The target is the Appr-1-p processing protein from Spirochaetales, or possibly one domain of it.

Target sequence: MQNPIQINFEEIDSYIKLEFCYEALKTEFDIKEPTPNYASINDYLKQSDEILQDNIRNLILSKQLDEVEVYKKADVDRKLFSKIRTQPDYHPNKNTLLKLCLAMNLNTDETENLLKSAGYSLSKSLRSDLILRYCIGHKIFDVITVNQILDHYREKVI

Starting minibinder sequence: MFYVARLIRELNDMIYDGKSKKEIKKFYDKESKKVLKYYKDYGTKKEAEKAASTLKEVYDILFN

All structures and binding effects described here come from computational prediction, not from measurement.

The first variant, p.Val4Arg + p.Lys19Arg + p.Lys21Leu, was predicted to destabilize the complex relative to the parent sequence (the best design so far, here the starting one). In the binder's first helix, Val4 had rested against target Leu25, and arginine reached Phe29 as well, bringing a charge to a hydrophobic patch. Loop position 19 only grazed target Glu11 with either side chain, while Leu21 gave up a salt bridge to target Glu10. Binder Met1 also lost target Leu25, and binder Lys50 lost Phe29. No single swap could be blamed, and none was kept.

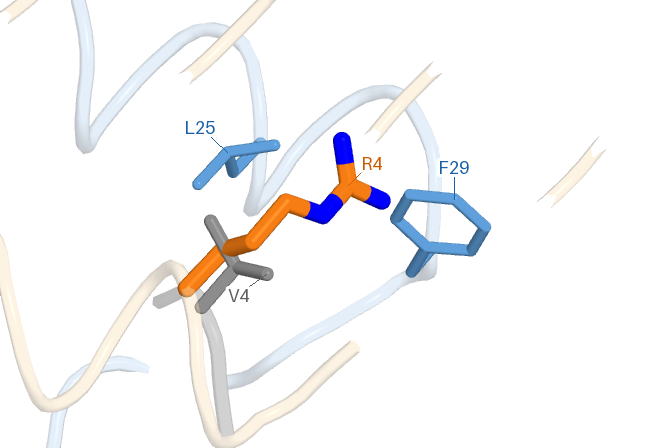
The p.Val4Arg swap beside target Leu25 and Phe29, with the old side chain gray, the new one orange and target residues blue. In every panel, a dashed line is a polar contact in that particular model; the text follows the consensus of the predictions, so the two can differ.

The swap p.Leu11Val left the predicted stability of the complex essentially unchanged. Leucine and the shorter valine both merely brushed target Leu18 from the first helix, so there was probably little contact to lose. The parent sequence stayed as it was.

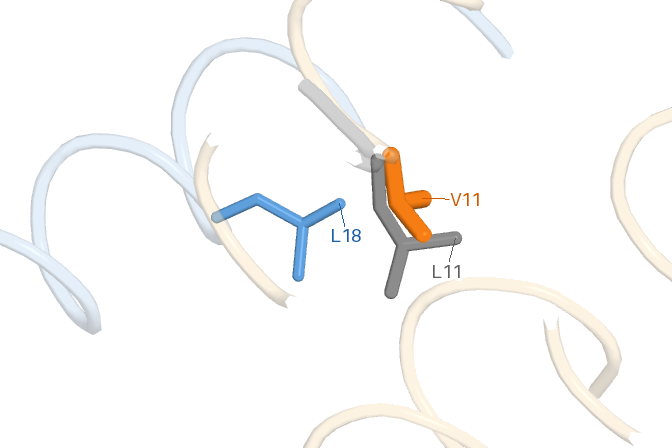
The p.Leu11Val swap with target Leu18.

With p.Glu57Gly + p.Ile61Leu + p.Leu62Pro, all in the third helix, the prediction was a less stable complex. Gly57 lost a faint contact with target Cys21. Leu61 still lay against target Ser14, Lys17 and Leu18, but the backbone hydrogen bond to Ser14 was gone, and Pro62 touched target Glu10 where leucine had touched Leu18. Glycine and proline both tend to weaken helices, so the end of this one may have been disturbed, although the swaps were not separated. The variant was dropped.

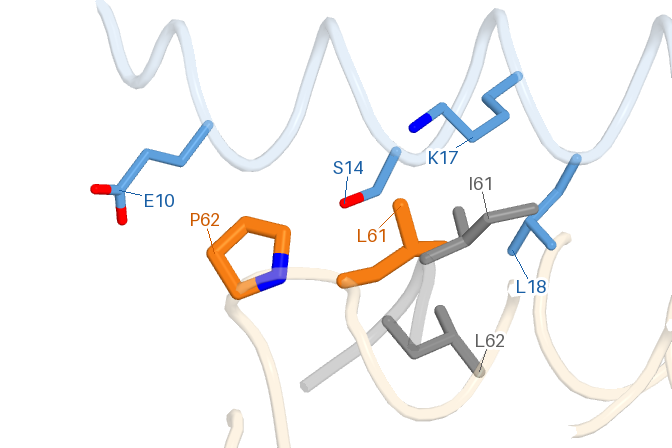
The p.Ile61Leu and p.Leu62Pro swaps with target Glu10, Ser14, Lys17 and Leu18.

For p.Phe2Arg, predicted stability was about that of the parent sequence, which was retained. Phe2, at the start of the first helix, had only skimmed target Ile31, and arginine skimmed Ile31 and Lys32. Tolerance of such different side chains suggested a position on the rim of the interface.

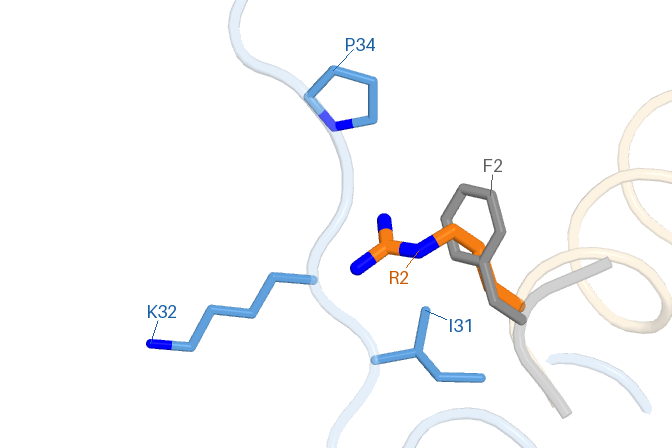
The p.Phe2Arg swap with target Ile31, Lys32 and Pro34.

The variant p.Leu11Met was predicted neither to stabilize nor to destabilize the complex, and was not adopted. Flexible methionine made the same glancing contact with target Leu18 as leucine and valine had, so the shape of this hydrophobic side chain seemed to matter little.

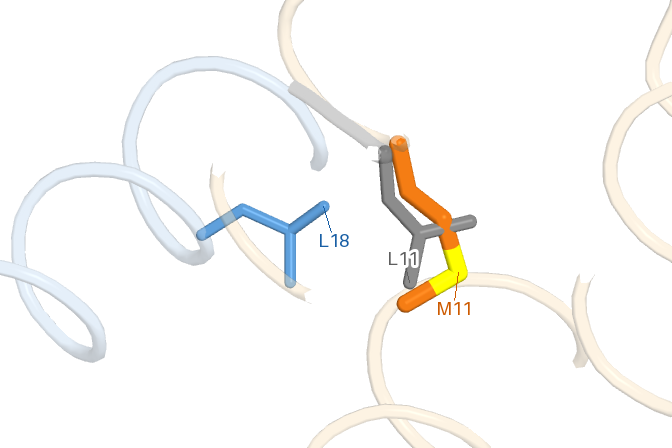
The p.Leu11Met swap with target Leu18.

The combination p.Phe2Met + p.Ile15Met + p.Ile61Val was predicted to destabilize the complex severely, and was discarded. The binder could no longer be placed with confidence, so no new contacts could be read. In the parent sequence, Ile15 had nestled against target Glu11, Ser14 and Tyr15, with a backbone hydrogen bond to His138, and Ile61 had covered Ser14, Lys17 and Leu18. Altering both isoleucines together was a plausible cause, more so than the peripheral swap at position 2, but this remained an inference.

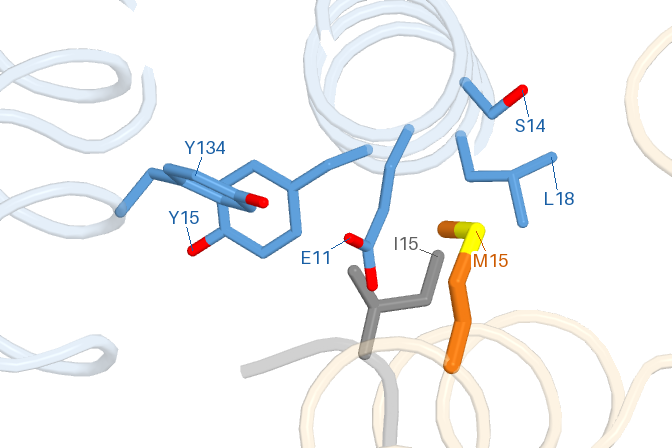
The p.Ile15Met swap with target Glu11, Ser14, Tyr15, Leu18 and Tyr134.

On its own, p.Ile8Tyr was predicted to destabilize the complex greatly. Ile8, in the middle of the first helix, had fitted against target Leu18 and Tyr22, whereas the tyrosine variant yielded no reliable binding arrangement. A bulky ring with a polar hydroxyl probably did not fit this hydrophobic site. Isoleucine stayed.

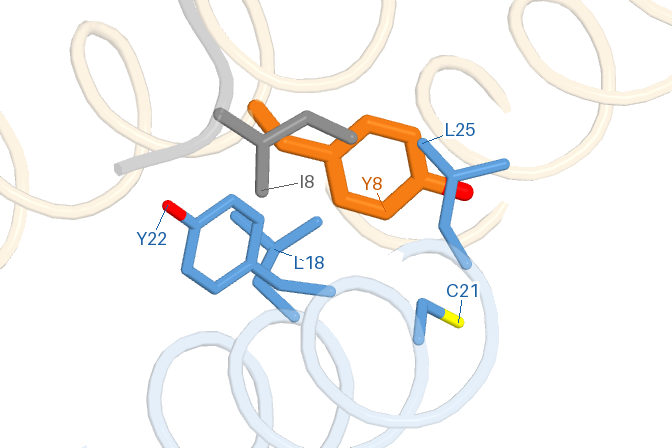
The p.Ile8Tyr swap with target Leu18, Cys21, Tyr22 and Leu25.

In the second helix, p.Lys21Tyr made no appreciable difference to predicted stability and was not kept. The salt bridge from Lys21 to target Glu10 disappeared, and tyrosine found no lasting partner. Exposed salt bridges often contribute little because water competes for both charges. The result suggested that losing this one had not been the main problem in the first variant.

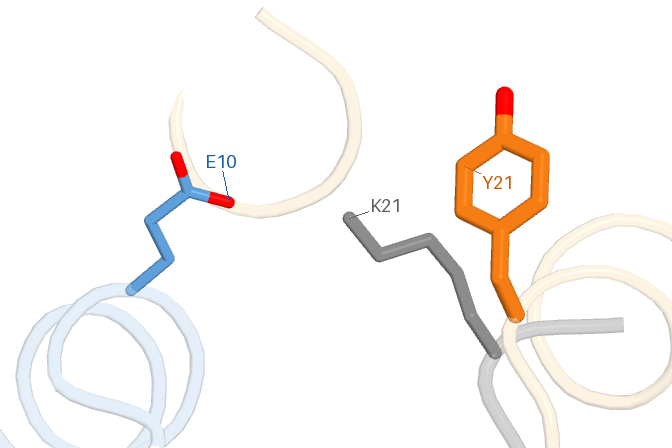
The p.Lys21Tyr swap with target Glu10.

At the binder's C-terminus, p.Asn64Arg was neutral in the prediction. Asparagine had only just reached target Glu10, and arginine made no persistent contact despite its complementary charge, perhaps because a chain end moves freely. The parent sequence was unchanged.

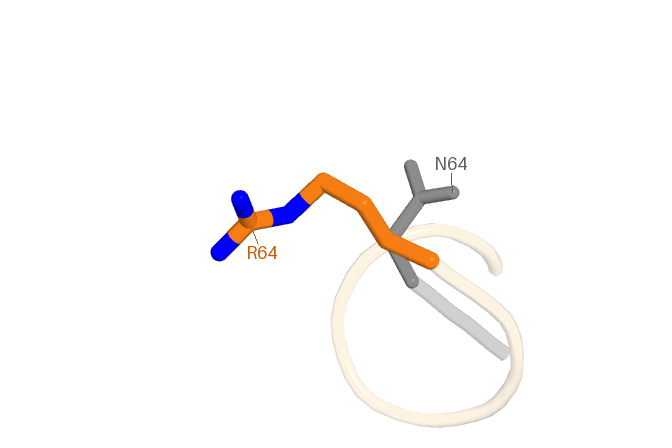
The p.Asn64Arg swap, with no target residue near enough to be drawn.

The complex was predicted to be about as stable with p.Glu57Asp as without it. Shortening this acidic side chain in the third helix removed a marginal contact with target Cys21, which apparently counted for little. Glutamate was retained.

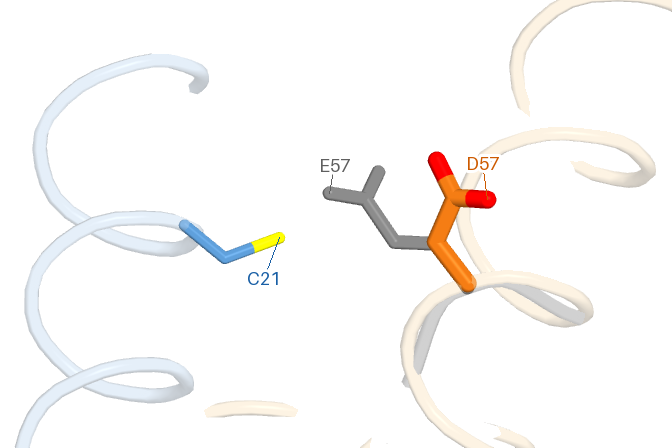
The p.Glu57Asp swap with target Cys21.

The swap p.Tyr16His was predicted to stabilize the complex. Near the end of the first helix, Tyr16 had lain against target Tyr15 and Gly137 and formed a hydrogen bond with Thr108. Histidine preserved these interactions and added a hydrogen bond to the backbone of target Arg133, while neighboring binder Ile15 gained contact with target Tyr134. The smaller ring, whose nitrogens can donate or accept hydrogen bonds, probably matched the polar groups here better. This variant became the parent sequence.

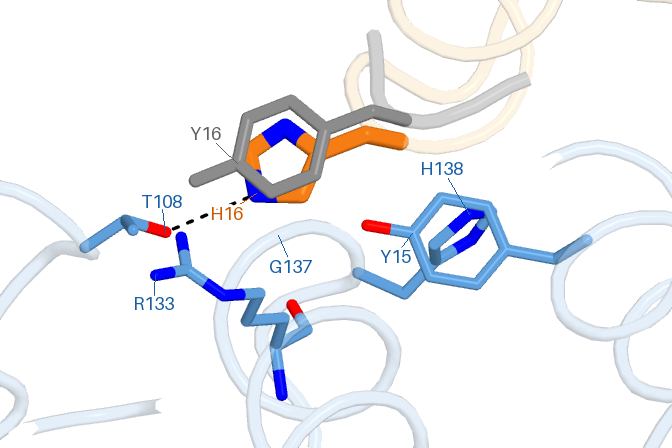
The p.Tyr16His swap with target Tyr15, Thr108, Arg133, Gly137 and His138.

Next came p.Ile15Thr, which was predicted to destabilize the complex. Threonine kept the backbone hydrogen bond to target His138 and the contacts with Glu11 and Tyr15, but did not reach Tyr134. It is branched like isoleucine, yet smaller and more polar, so it probably covered the target's aromatic rings less well. Ile15 remained.

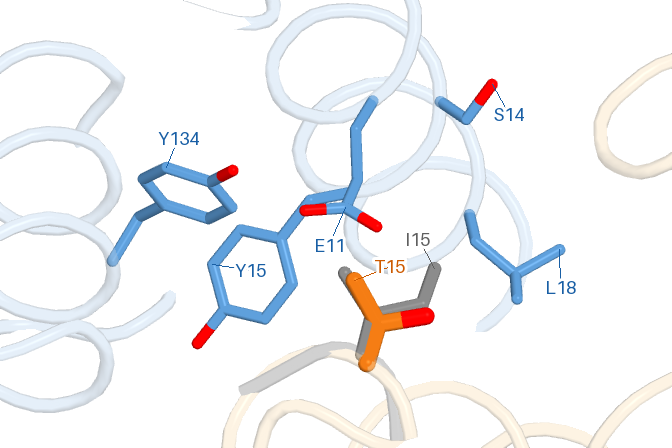
The p.Ile15Thr swap with target Glu11, Ser14, Tyr15, Leu18 and Tyr134.

A more stable complex was predicted for p.Asn12Ala. From the first helix, Asn12 had touched target Tyr15 and Leu18 and made hydrogen bonds to the Tyr15 backbone and to Glu19. Alanine gave up the hydrogen bonds and simply sat against Leu18 and Glu19. Binder Ala5 picked up contact with target Ile31, but binder Ile61 and Leu62 lost Leu18, and binder Asp13 came near the like charge of target Glu19.

These contacts alone did not explain the gain. Alanine favors a helix more than asparagine does and costs less to remove from water, and its small size may have suited a close approach to the target. Ala12 joined His16 in the parent sequence.

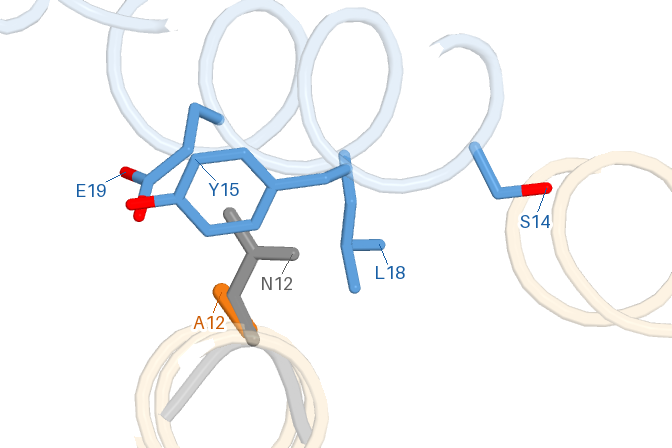
The p.Asn12Ala swap with target Ser14, Tyr15, Leu18 and Glu19.

Predicted stability hardly moved with p.Ile61Met. Methionine kept the backbone hydrogen bond to target Ser14 and the contact with Lys17, and traded packing against Ser14 for Leu18 and Cys21. At the far end of the interface, binder Met1 lost target Leu25. Gains and losses may have balanced, and Ile61 was kept.

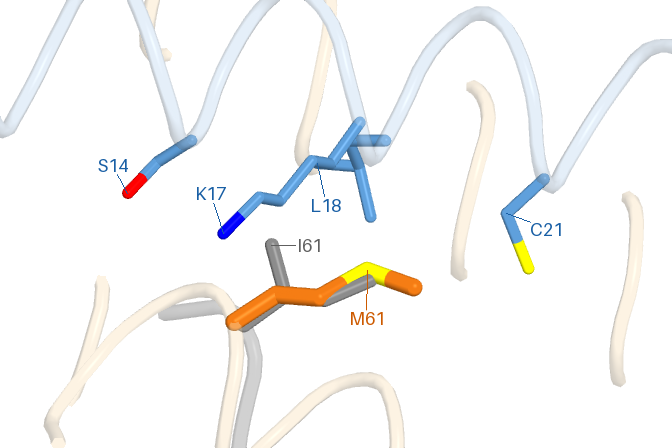
The p.Ile61Met swap with target Ser14, Lys17, Leu18 and Cys21.

The variant p.Ile8Val + p.Lys19Met + p.Glu57Lys was predicted to leave the complex about as stable as before, and was not carried forward. Val8 still met target Leu18 and Tyr22 and also touched Leu25. Binder Thr54 gained contact with that leucine, while binder Met1 and Val4 lost it. Met19 only grazed target Glu11, and Lys57 had no regular partner. Set beside the tyrosine result, this suggested that position 8 accepted a compact aliphatic side chain much more readily than a large ring.

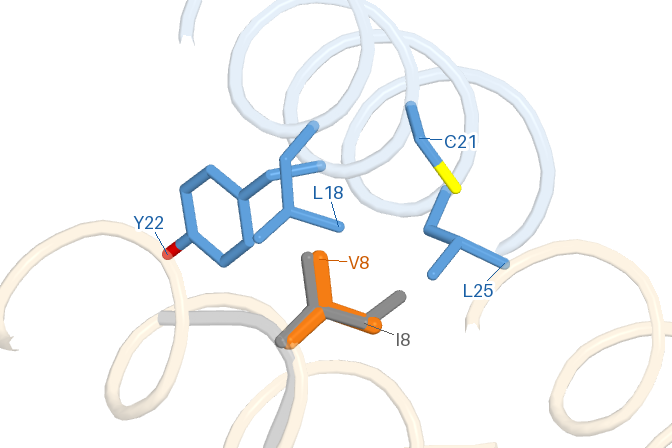
The p.Ile8Val swap with target Leu18, Cys21, Tyr22 and Leu25.

No real change in stability was predicted for p.Lys22Ser, as might be expected when neither side chain at this second-helix position engaged the target consistently. The parent sequence kept its lysine.

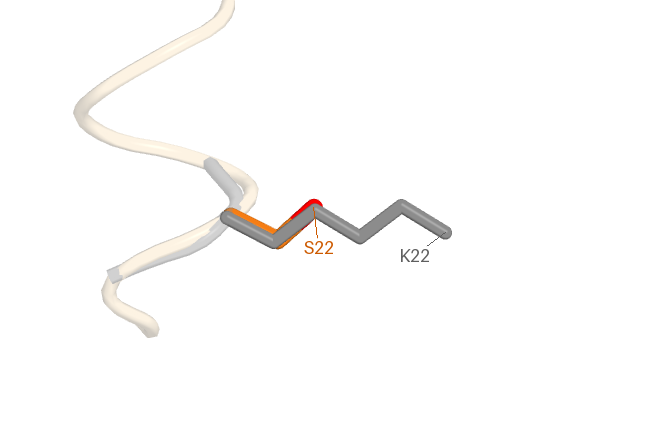
The p.Lys22Ser swap, with no target residue within drawing range.

In the loop after the first helix, p.Gly18Tyr was predicted to destabilize the complex. Tyrosine pressed against target His138, which glycine had scarcely reached, so the added contact did not account for the outcome. Glycine can adopt backbone angles that strain other residues, and the turn may have depended on that freedom. Gly18 stayed.

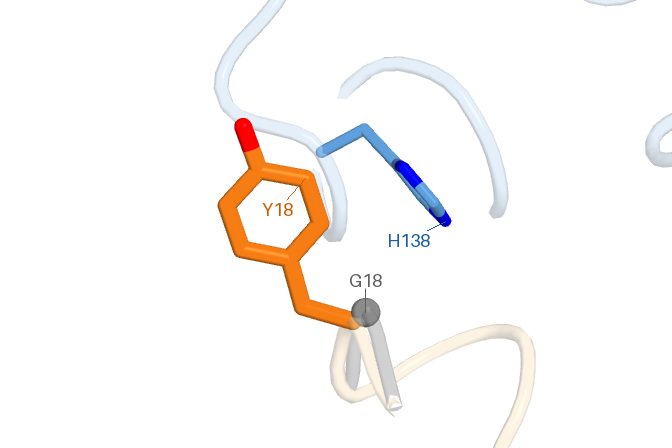
The p.Gly18Tyr swap with target His138.

Together, p.Arg6Gln + p.Lys46Glu + p.Thr54Met were predicted to stabilize the complex. Position 6 in the first helix and position 46 in the third had no sustained target contact before or after. Thr54, also in the third helix, had just brushed target Cys21, whereas the longer, hydrophobic methionine lay against Leu25. Binder Ile61 and Leu62 regained target Leu18, although binder Ala5 lost Ile31. Met54 offered the most direct explanation, but it was never tried alone, and the other swaps could have acted through overall charge or helix stability. All three entered the parent sequence.

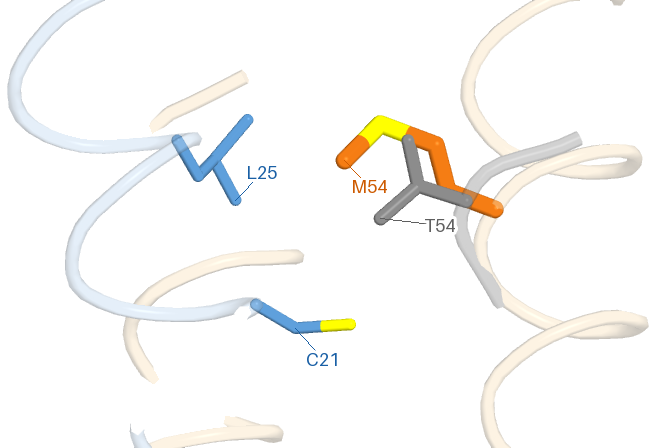
The p.Thr54Met swap with target Cys21 and Leu25.

The swap p.Ala12Phe was predicted to destabilize the complex and was not adopted. Phenylalanine kept alanine's contacts with target Leu18 and Glu19 and added Tyr15 and Leu130. Binder Asp13 was no longer close to Glu19, and binder His16 gained a hydrogen bond to target Tyr15. However, His16 lost its bond to the target Arg133 backbone, and binder Ile15 lost Tyr134. The large ring may have wedged this end of the helix out of position, consistent with alanine also having outperformed asparagine.

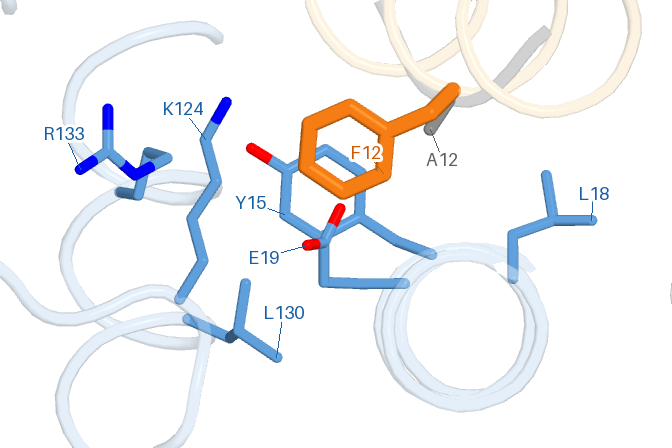
The p.Ala12Phe swap with target Tyr15, Leu18, Glu19, Lys124, Leu130 and Arg133.

The best design overall therefore carried p.Arg6Gln + p.Asn12Ala + p.Tyr16His + p.Lys46Glu + p.Thr54Met. It was predicted to form a far more stable complex than the starting design, and its interface was modelled with confidence.

Final minibinder sequence: MFYVAQLIRELADMIHDGKSKKEIKKFYDKESKKVLKYYKDYGTKEEAEKAASMLKEVYDILFN

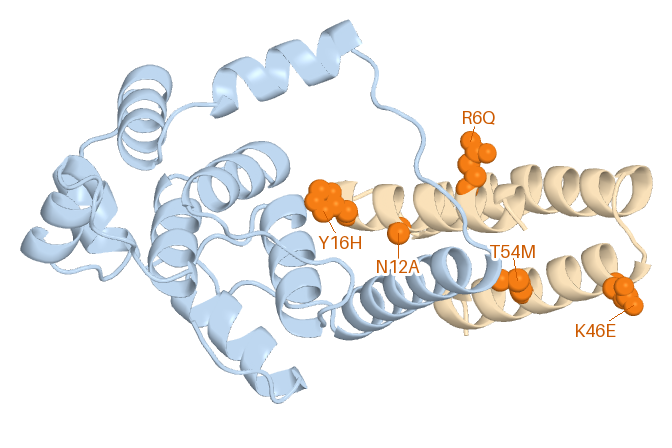
The whole final complex, with the target pale blue, the binder pale orange and side chains that differ from the start as orange spheres.

For this target, the predictions favored hydrophobic cover of the helical face bearing Leu18, Tyr22 and Leu25, along with nearby Phe29. The binder's first helix supplied Met1, Val4, Ala5 and Ile8, with a compact aliphatic side chain preferred at position 8. Its third helix supplied Met54, Val58, Ile61 and Leu62, and methionine also served at position 61. Further along the first helix, the predictions favored a small alanine at position 12, isoleucine at 15 against target Tyr15 and Tyr134, and histidine at 16 to form hydrogen bonds with target Thr108 and the Arg133 backbone. Binder Arg9 retained its salt bridge to target Glu19, but its importance was not tested.

The predictions disfavored large aromatic rings at binder positions 8 and 12, polar threonine at 15, and tyrosine in place of the loop's Gly18. Less certainly, because the swaps came in groups, they also argued against arginine at position 4, glycine and proline late in the third helix, and altering Ile15 and Ile61 together. The single swaps tried at binder positions 2, 11, 21, 22, 57 and 64 made little predicted difference. Overall, side chains that fitted their site and preserved neighboring interactions were favored over those that merely touched more of the target.